# Reading a nanobody interface, edit by edit

How does a binder grip a surface that mixes exposed backbone, charged side chains and small nonpolar patches? Polar groups give up water when buried, so they need well-placed partners in return. That is the problem at this site, made of strand, helix and loop, on a recombinase family protein from Eubacteriales.

Target sequence: MQGKRTAVYCRVDRGGNSEMRRDALEMQKRKLERYAAEKGLPITGYYEDDGFPGQDLNRPGLTRLLNDYHAGVFEQVLVMNRSRLYRGSRWNEPQWPFQVCSVKQLEHDLVR

Starting nanobody (VHH): EVQLVESGGGVVQPGRSLRLSCAASGFTLSDYFMHWVRQAPGKGLEWIGNINFGGIAAYNPSLKSLVTISRDDSTNTLYLQMNSLRAEDTAIYYCARNDGSLGGIGYWGKGTLVTVSS

The two are predicted to dock like this:
């Protein structure tokens, strides 16, 4: 599907102070925007979680991401790496309803 | 403070066109992603499209040929043009704004009912 509507999702855990976390989120966002522009991916939503561990699925940004997906705002989620969405045992990782594009994994992924 | 008021709904015959308006107050439209979303009776929310900071619209592919989203920054008003209306387009139509702190849709108008009926 050409130009799949794309949500950008960023997350940092509780590490560091609030300014350091905000800087890290902004860095993720800028890298993802650059990647989306290079690949011609229209961004239709931005979502973030500041100060939440990746094992905690009860996070407000993720919740809104899921709700907006079900309303049809976007078709896929773009992240720096898959652990932004979930960090923990892979047996406990949710089956996401959307496609996940990971910048780090996509650089090595031949099925892009 | 943030207020979104939709208007232009009503009963229309199939095949007709309709333009909905959303008057925004408490913020500047061009600072946010703005959305149109609808909900038909007994159904879930269906995103119609949005318009970004630069005035570029994106649409639900199933509706793309039937709708146009535009914005008038001088009146702080968002528009939805709908063409060739069908009975299945009967719904409450909502104007919505992104939440600046969390992203995604965060503020909703009260909606305007469009009924497509002969």
């Amino acid at each position: 599907m050409q130009g799949k509507r794309t949500a950008v999702y960023c997350r940092v855990d509780r590490g560091g102070n609030s300014e350091m976390r905000r800087d890290a989120l902004e860095m993720q966002k800028r890298k993802l925007e650059r990647y989306a522009a290079e690949k011609g991916l229209p961004i239709t939503g931005y979502y973030e979680d500041d100060g939440f561990p990746g094992q905690d699925l009860n996070r407000p940004g993720l919740t809104r991401l899921l709700n907006d997906y079900h309303a049809g705002v976007f078709e896929q989620v773009l992240v720096m790496n898959r652990s932004r969405l979930y960090r923990g045992s892979r047996w406990n990782e949710p089956q996401w309803p959307f496609q996940v594009c990971s910048v780090k994994q996509l650089e090595h992924d031949l099925v892009r | 403070e943030v207020q979104l008021v939709e208007s232009g709904g009503g009963v229309v015959q199939p095949g007709r066109s309709l333009r909905l308006s959303c008057a925004a107050s408490g913020f500047t439209l061009s600072d946010y992603f703005m959305h149109w979303v609808r909900q038909a009776p007994g159904k879930g929310l269906e995103w119609i499209g949005n318009i970004n900071f630069g005035g570029i619209a994106a649409y639900n592919p199933s509706l793309k040929s039937l709708v146009t989203i535009s914005r008038d920054d001088s009146t702080n008003t968002l528009y939805l043009q709908m063409n060739s209306l069908r009975a299945e387009d009967t719904a409450i139509y909502y104007c919505a704004r992104n939440d600046g702190s969390l992203g995604g849709i965060g503020y909703w108008g009260k909606g305007t009912l469009v009924t497509v009926s002969s």

All structures and outcomes here are computed predictions, and none has been measured. Numbering runs sequentially along each chain and follows no antibody scheme.

At the start, binder F33, N50 and G104 meet target T44 and Y46, around a strand. Binder W47 rests on nearby loops, while binder D99 and I105 engage target R64 and D68 on a helix. Each round edits the template, meaning the best design so far. Edited positions are always the binder's.

## Round 1: N50T

Q: What does N50T, a change of polar side chain in CDR2, do?

A: The predicted effect is strongly negative. N50 hydrogen-bonds to the backbone of target T44, whereas the threonine variant has no reliable docking arrangement. Its shorter, branched side chain may fit this gap poorly. The template keeps N50.

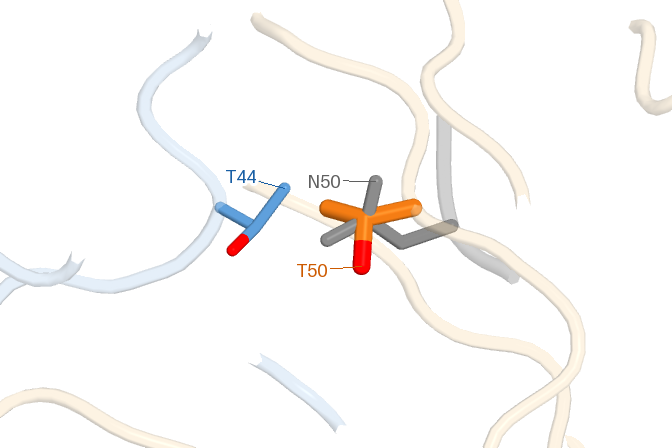
N50T beside target T44, with the old side chain gray, the new one orange and the target blue. Throughout, dashed lines are the polar contacts of just the one model drawn; only those that persist from model to model count as bonds in the text.

## Round 2: D99P

Q: How does CDR3 respond to D99P?

A: With a large negative predicted effect. D99 lies against target R64 and forms a salt bridge with it; with proline, the binder cannot be placed confidently. Proline removes the charge and constrains the backbone, and either could matter. D99 stays.

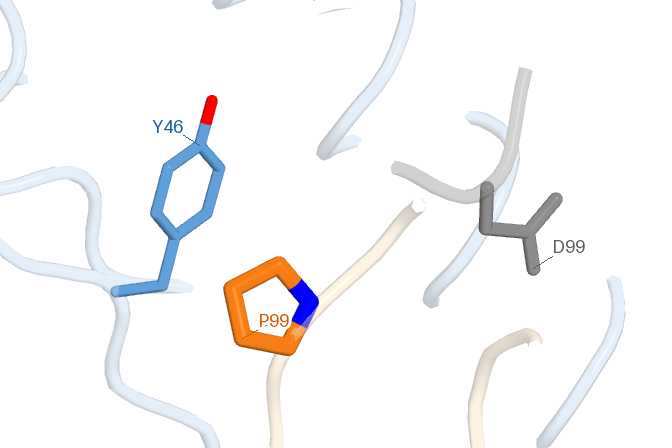
D99P near target Y46, with the old binder laid onto the new pose.

## Round 3: G104A

Q: What follows when G104A adds a methyl group to CDR3?

A: The predicted effect is sharply negative. G104 makes a backbone-to-backbone hydrogen bond with target Y46, and alanine leaves no convincing complex. Such a close approach may require glycine's small size or flexibility. G104 remains.

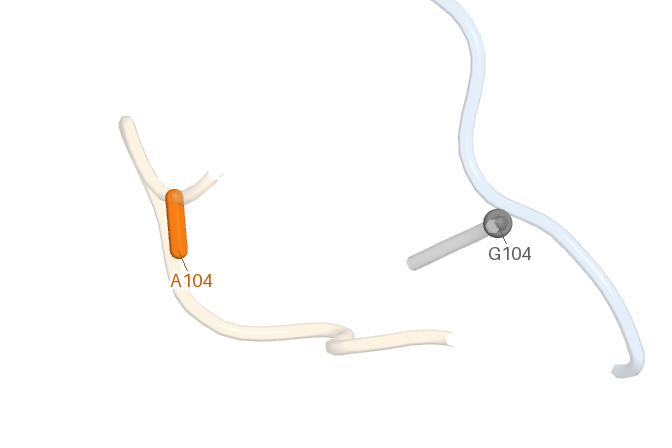
G104A with the old binder laid onto the new pose and no target residue close enough to draw.

## Round 4: N50L

Q: What if N50L makes this CDR2 position nonpolar?

A: The predicted effect is neutral. Leucine gives up the hydrogen bond to the backbone of target T44 and packs against that residue instead. Packing apparently can replace the bond, so threonine's trouble may be reach or shape. The template retains N50.

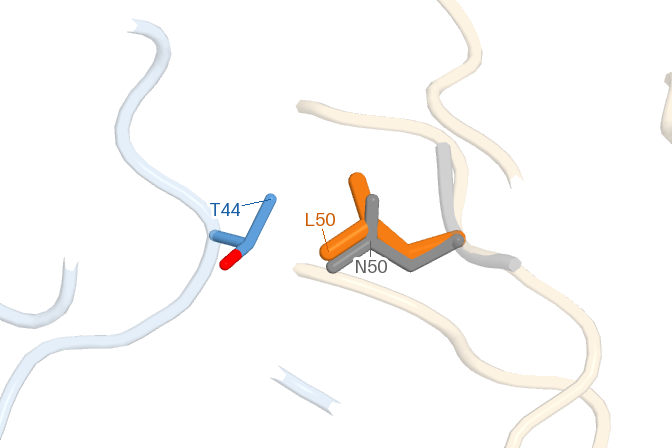
N50L beside target T44.

## Round 5: G100R

Q: G100R puts a long, charged side chain into CDR3. What happens?

A: The predicted effect is positive, and R100 enters the template. Neither glycine nor arginine holds a steady contact with the target, so the contacts do not explain the gain.

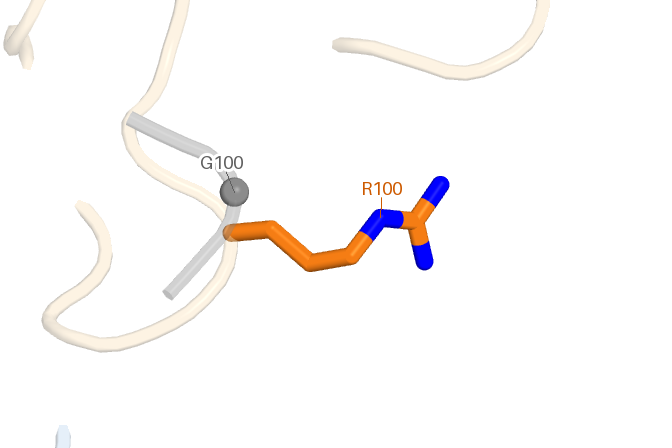
G100R, with no target residue near enough to show.

## Round 6: D99W

Q: What comes of trading an acid for an aromatic ring in D99W?

A: A strongly negative predicted effect. Aspartate pairs with target R64, while the tryptophan design finds no dependable pose. Tryptophan can stack on arginine in principle, but here that seems no substitute for a compact charge. D99 is kept.

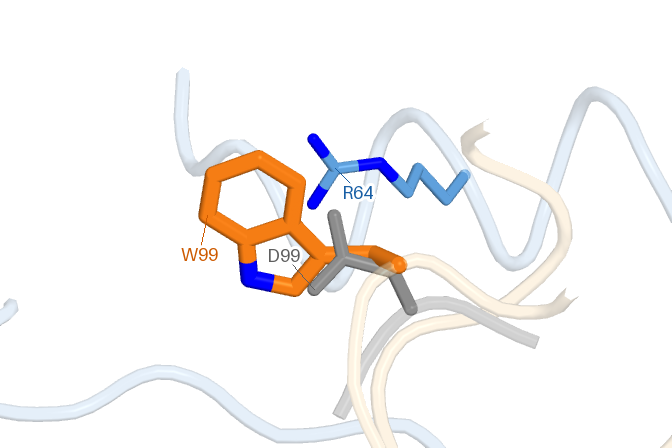
D99W beside target R64.

## Round 7: G104I

Q: How does the branched, nonpolar side chain of G104I fare?

A: Its predicted effect is strongly negative, so G104 stays. The backbone bond to target Y46 gives way to one with target D68, plus packing on target D68 and V73.

Elsewhere, binder R100 gains salt bridges to target E26 and E33 and a backbone hydrogen bond to target K29. However, binder D99 and G103 lose their bonds to target R64, and binder L102 leaves target P60. The loop appears to shift, and its new contacts do not seem to repay the loss.

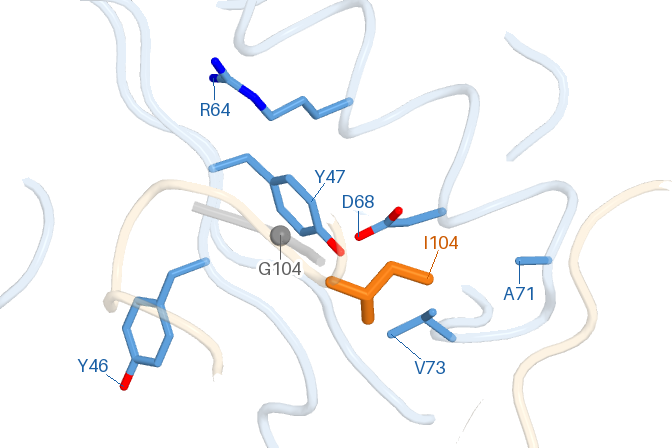
G104I among target Y46, Y47, R64, D68, A71 and V73.

## Round 8: R100K

Q: Does R100K, which keeps the charge, make a difference?

A: The predicted effect is negligible. Like arginine, lysine has no lasting target contact, and either seems acceptable here. R100 carries forward.

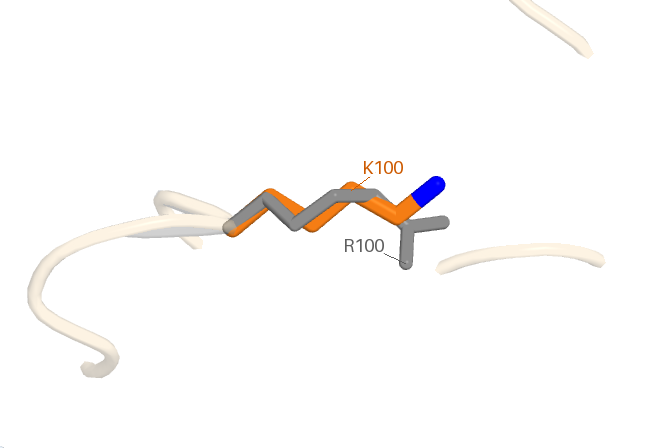
R100K, with no target residue within drawing range.

## Round 9: A58N

Q: What does an amide in CDR2, through A58N, bring?

A: It brings a positive predicted effect. Alanine only grazes target T44, whereas asparagine packs against it, probably thanks to its longer reach. N58 joins the template.

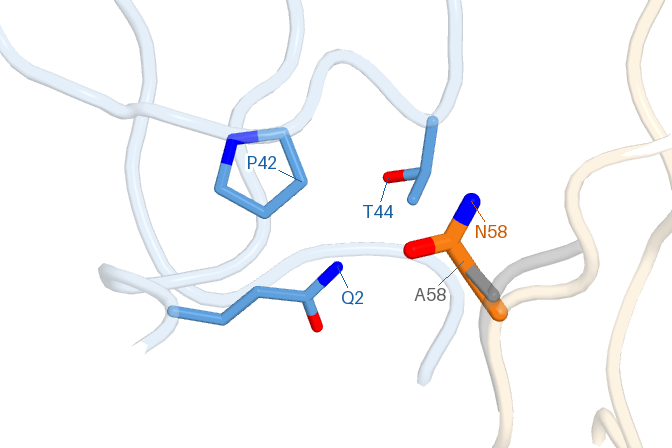
A58N with target Q2, P42 and T44.

## Round 10: L102T

Q: L102T makes a CDR3 side chain smaller and more polar. With what result?

A: The predicted effect is positive, and the template takes T102. Both residues pair their backbone with that of target E48 and touch target P60. Threonine adds packing on target G61 and hydrogen-bonds to target R64, which leucine only leans on. Binder D99 also gains packing on that arginine, while binder G103 loses its backbone bond to it. A small hydroxyl-bearing side chain plausibly suits this charged surface better.

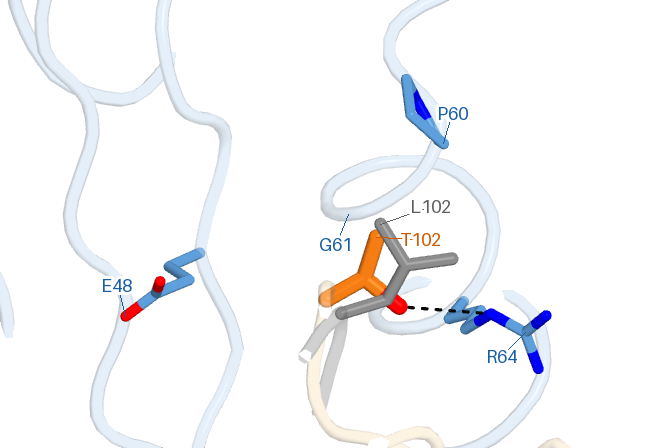
L102T with target E48, P60, G61 and R64.

## Round 11: H35Q

Q: What happens when H35Q replaces a ring in CDR1 with an amide?

A: The predicted effect is large and negative. Histidine just brushes target T44, glutamine makes no steady contact, and binder W47 loses its packing on target A71. H35 may help position its neighbours, though these small contact changes hardly explain so large a drop. H35 stays.

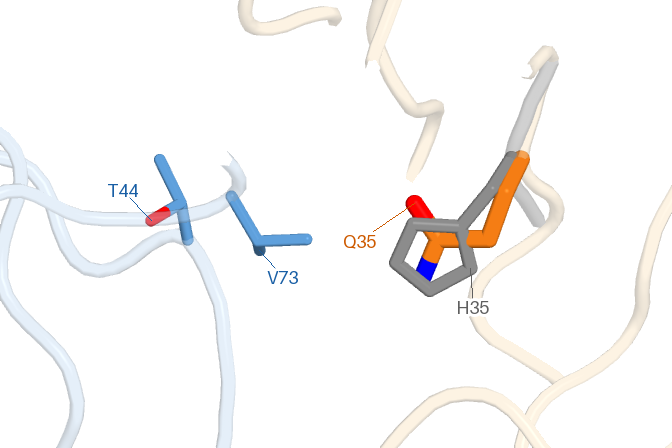
H35Q near target T44 and V73.

## Round 12: A57T

Q: How does CDR2 take A57T?

A: The prediction is essentially unchanged. Neither alanine nor threonine steadily engages the target, which may be why the edit is tolerated. The template keeps A57.

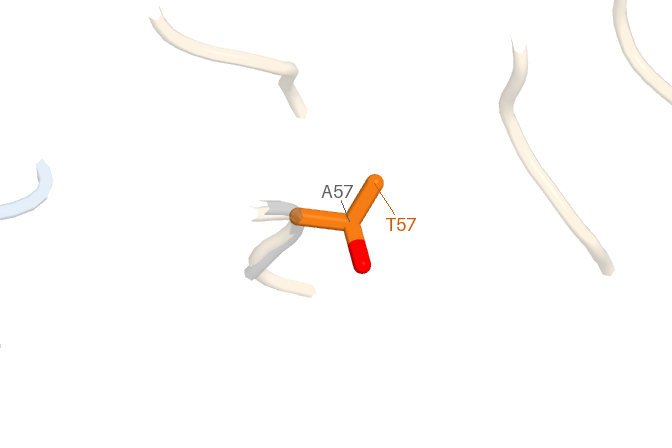
A57T, with no target residue close enough to appear.

## Round 13: Y59F

Q: Y59F removes a hydroxyl from CDR2. What follows?

A: A neutral predicted effect. Both rings merely skim target R5, so the hydroxyl seems to contribute little. Y59 is retained.

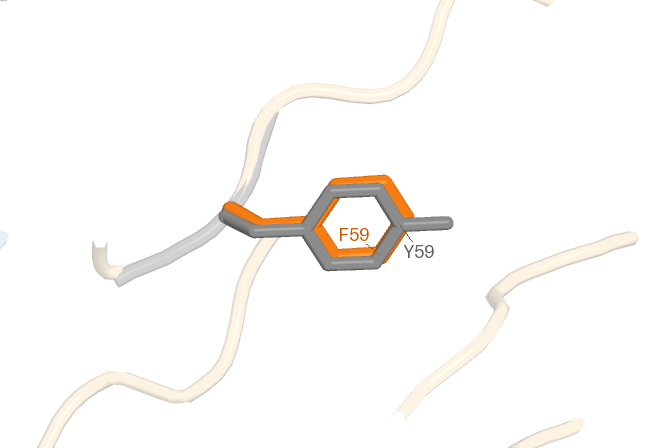
Y59F, with no target residue near enough to draw.

## Round 14: N58V

Q: What does the polar-to-nonpolar edit N58V do?

A: On balance, the predicted effect is neutral. Valine still packs on target T44 and adds target R5, but binder P61 loses its packing on that arginine, as does binder W47 on target A71. The gains and losses may cancel. N58 remains.

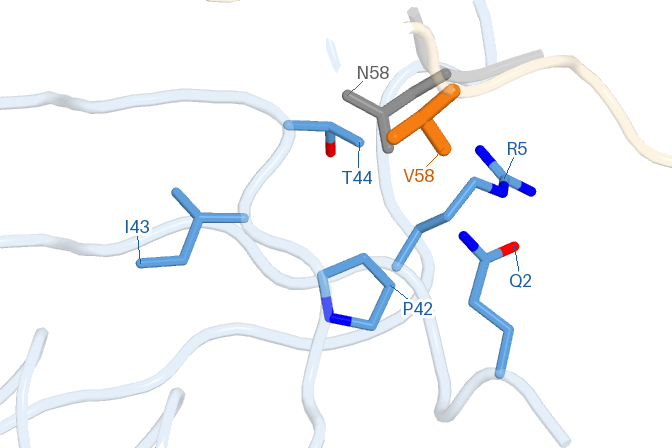
N58V among target Q2, R5, P42, I43 and T44.

## Round 15: G104M

Q: What about a flexible, unbranched side chain, as in G104M?

A: The predicted effect is strongly negative. Glycine's backbone pairing with target Y46 is replaced by no trustworthy pose at all. Small, branched and flexible replacements all fare badly, suggesting that this position needs glycine itself. G104 stays.

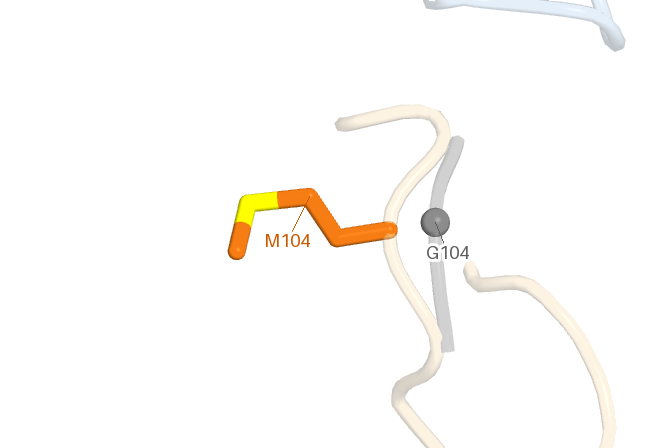
G104M with the old binder laid onto the new pose and no target residue in drawing range.

## Round 16: G106L

Q: How does G106L, further along CDR3, turn out?

A: The predicted effect is negative by a wide margin, and G106 is kept. Glycine lightly touches target R64; leucine lightly touches both it and target D68. Binder D99 loses its salt bridge and packing with target R64, and binder W47 its packing on target A71. Binder R100 gains a salt bridge to target E26 and a backbone bond to target K29, but sits near that lysine's like charge. The added bulk probably displaces the loop.

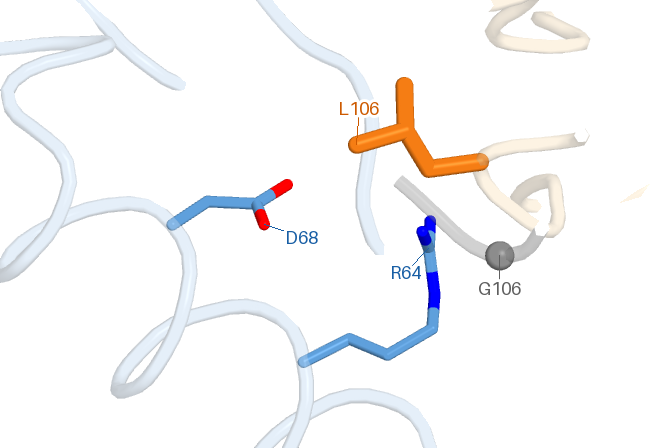
G106L beside target R64 and D68.

## Round 17: T102E

Q: What results when T102E adds an acid to CDR3?

A: A strongly negative predicted effect. Glutamate preserves the backbone bond to target E48 and the packing on target P60 and G61. Threonine's hydrogen bond to target R64 disappears, although binder G103 regains its backbone bond there. No salt bridge forms, so the new charge may shed water without finding a partner. T102 stays.

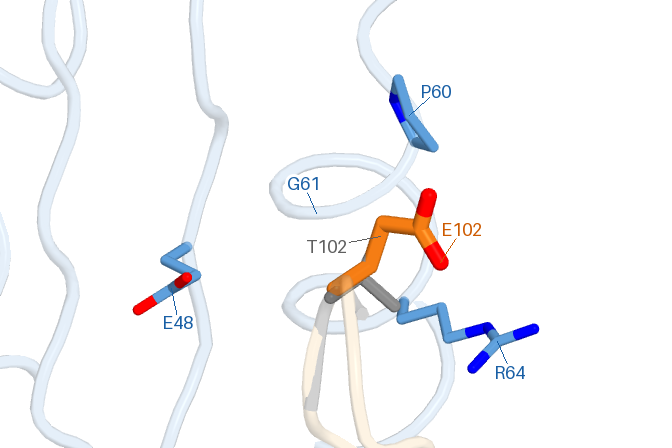
T102E with target E48, P60, G61 and R64.

## Round 18: D99E

Q: D99E lengthens an acid by one carbon. Does that matter?

A: Yes, the predicted effect is negative, though milder than for proline or tryptophan. Aspartate packs and forms a salt bridge with target R64, while glutamate keeps no steady contact. The pairing seems to depend on length as well as charge. D99 remains.

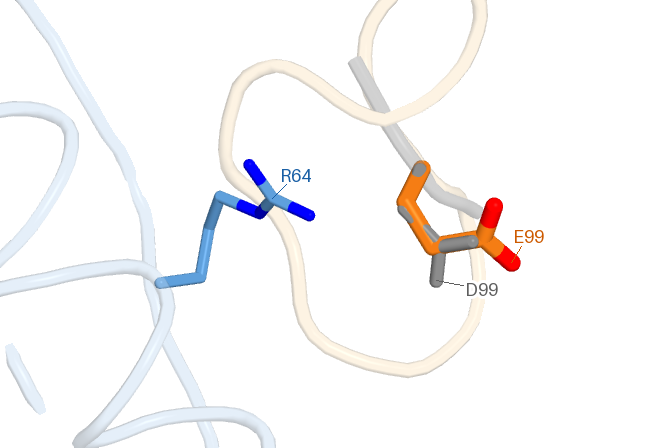
D99E beside target R64.

## What this target wants

The best design overall is A58N/G100R/L102T. It ranks far above the start, and its interface is predicted with confidence.

Final sequence: EVQLVESGGGVVQPGRSLRLSCAASGFTLSDYFMHWVRQAPGKGLEWIGNINFGGIANYNPSLKSLVTISRDDSTNTLYLQMNSLRAEDTAIYYCARNDRSTGGIGYWGKGTLVTVSS

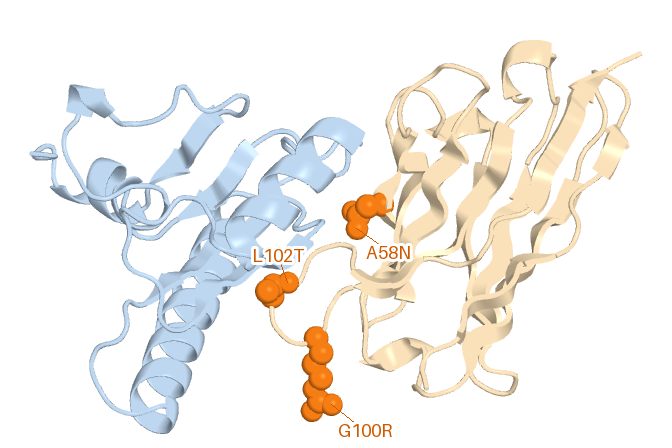
The final complex, with the target pale blue, the binder pale orange and side chains that differ from the start as orange spheres.

The predictions favor a CDR3 that pairs its backbone with the target strand, through binder G104 to target Y46 and binder T102 to target E48. They also favor short polar partners for target R64: aspartate at binder position 99 and threonine at 102. Around target T44, they accept asparagine or leucine at binder position 50 and asparagine or valine at 58. A basic residue at binder position 100 and histidine at 35 are preferred, for reasons the contacts leave unclear.

Binder F33, W47, P61 and I105 complete the modelled interface, though no edit tests them. F33 covers target T44 and Y46, W47 and P61 meet the target loops, and I105 bonds through its backbone to target R64 and D68.

The predictions argue against any side chain at binder position 104, bulk at 106, threonine at 50, glutamate at 102 and replacing D99. Above all, they favor a precise fit along the strand and around target R64 over new contacts made at its expense.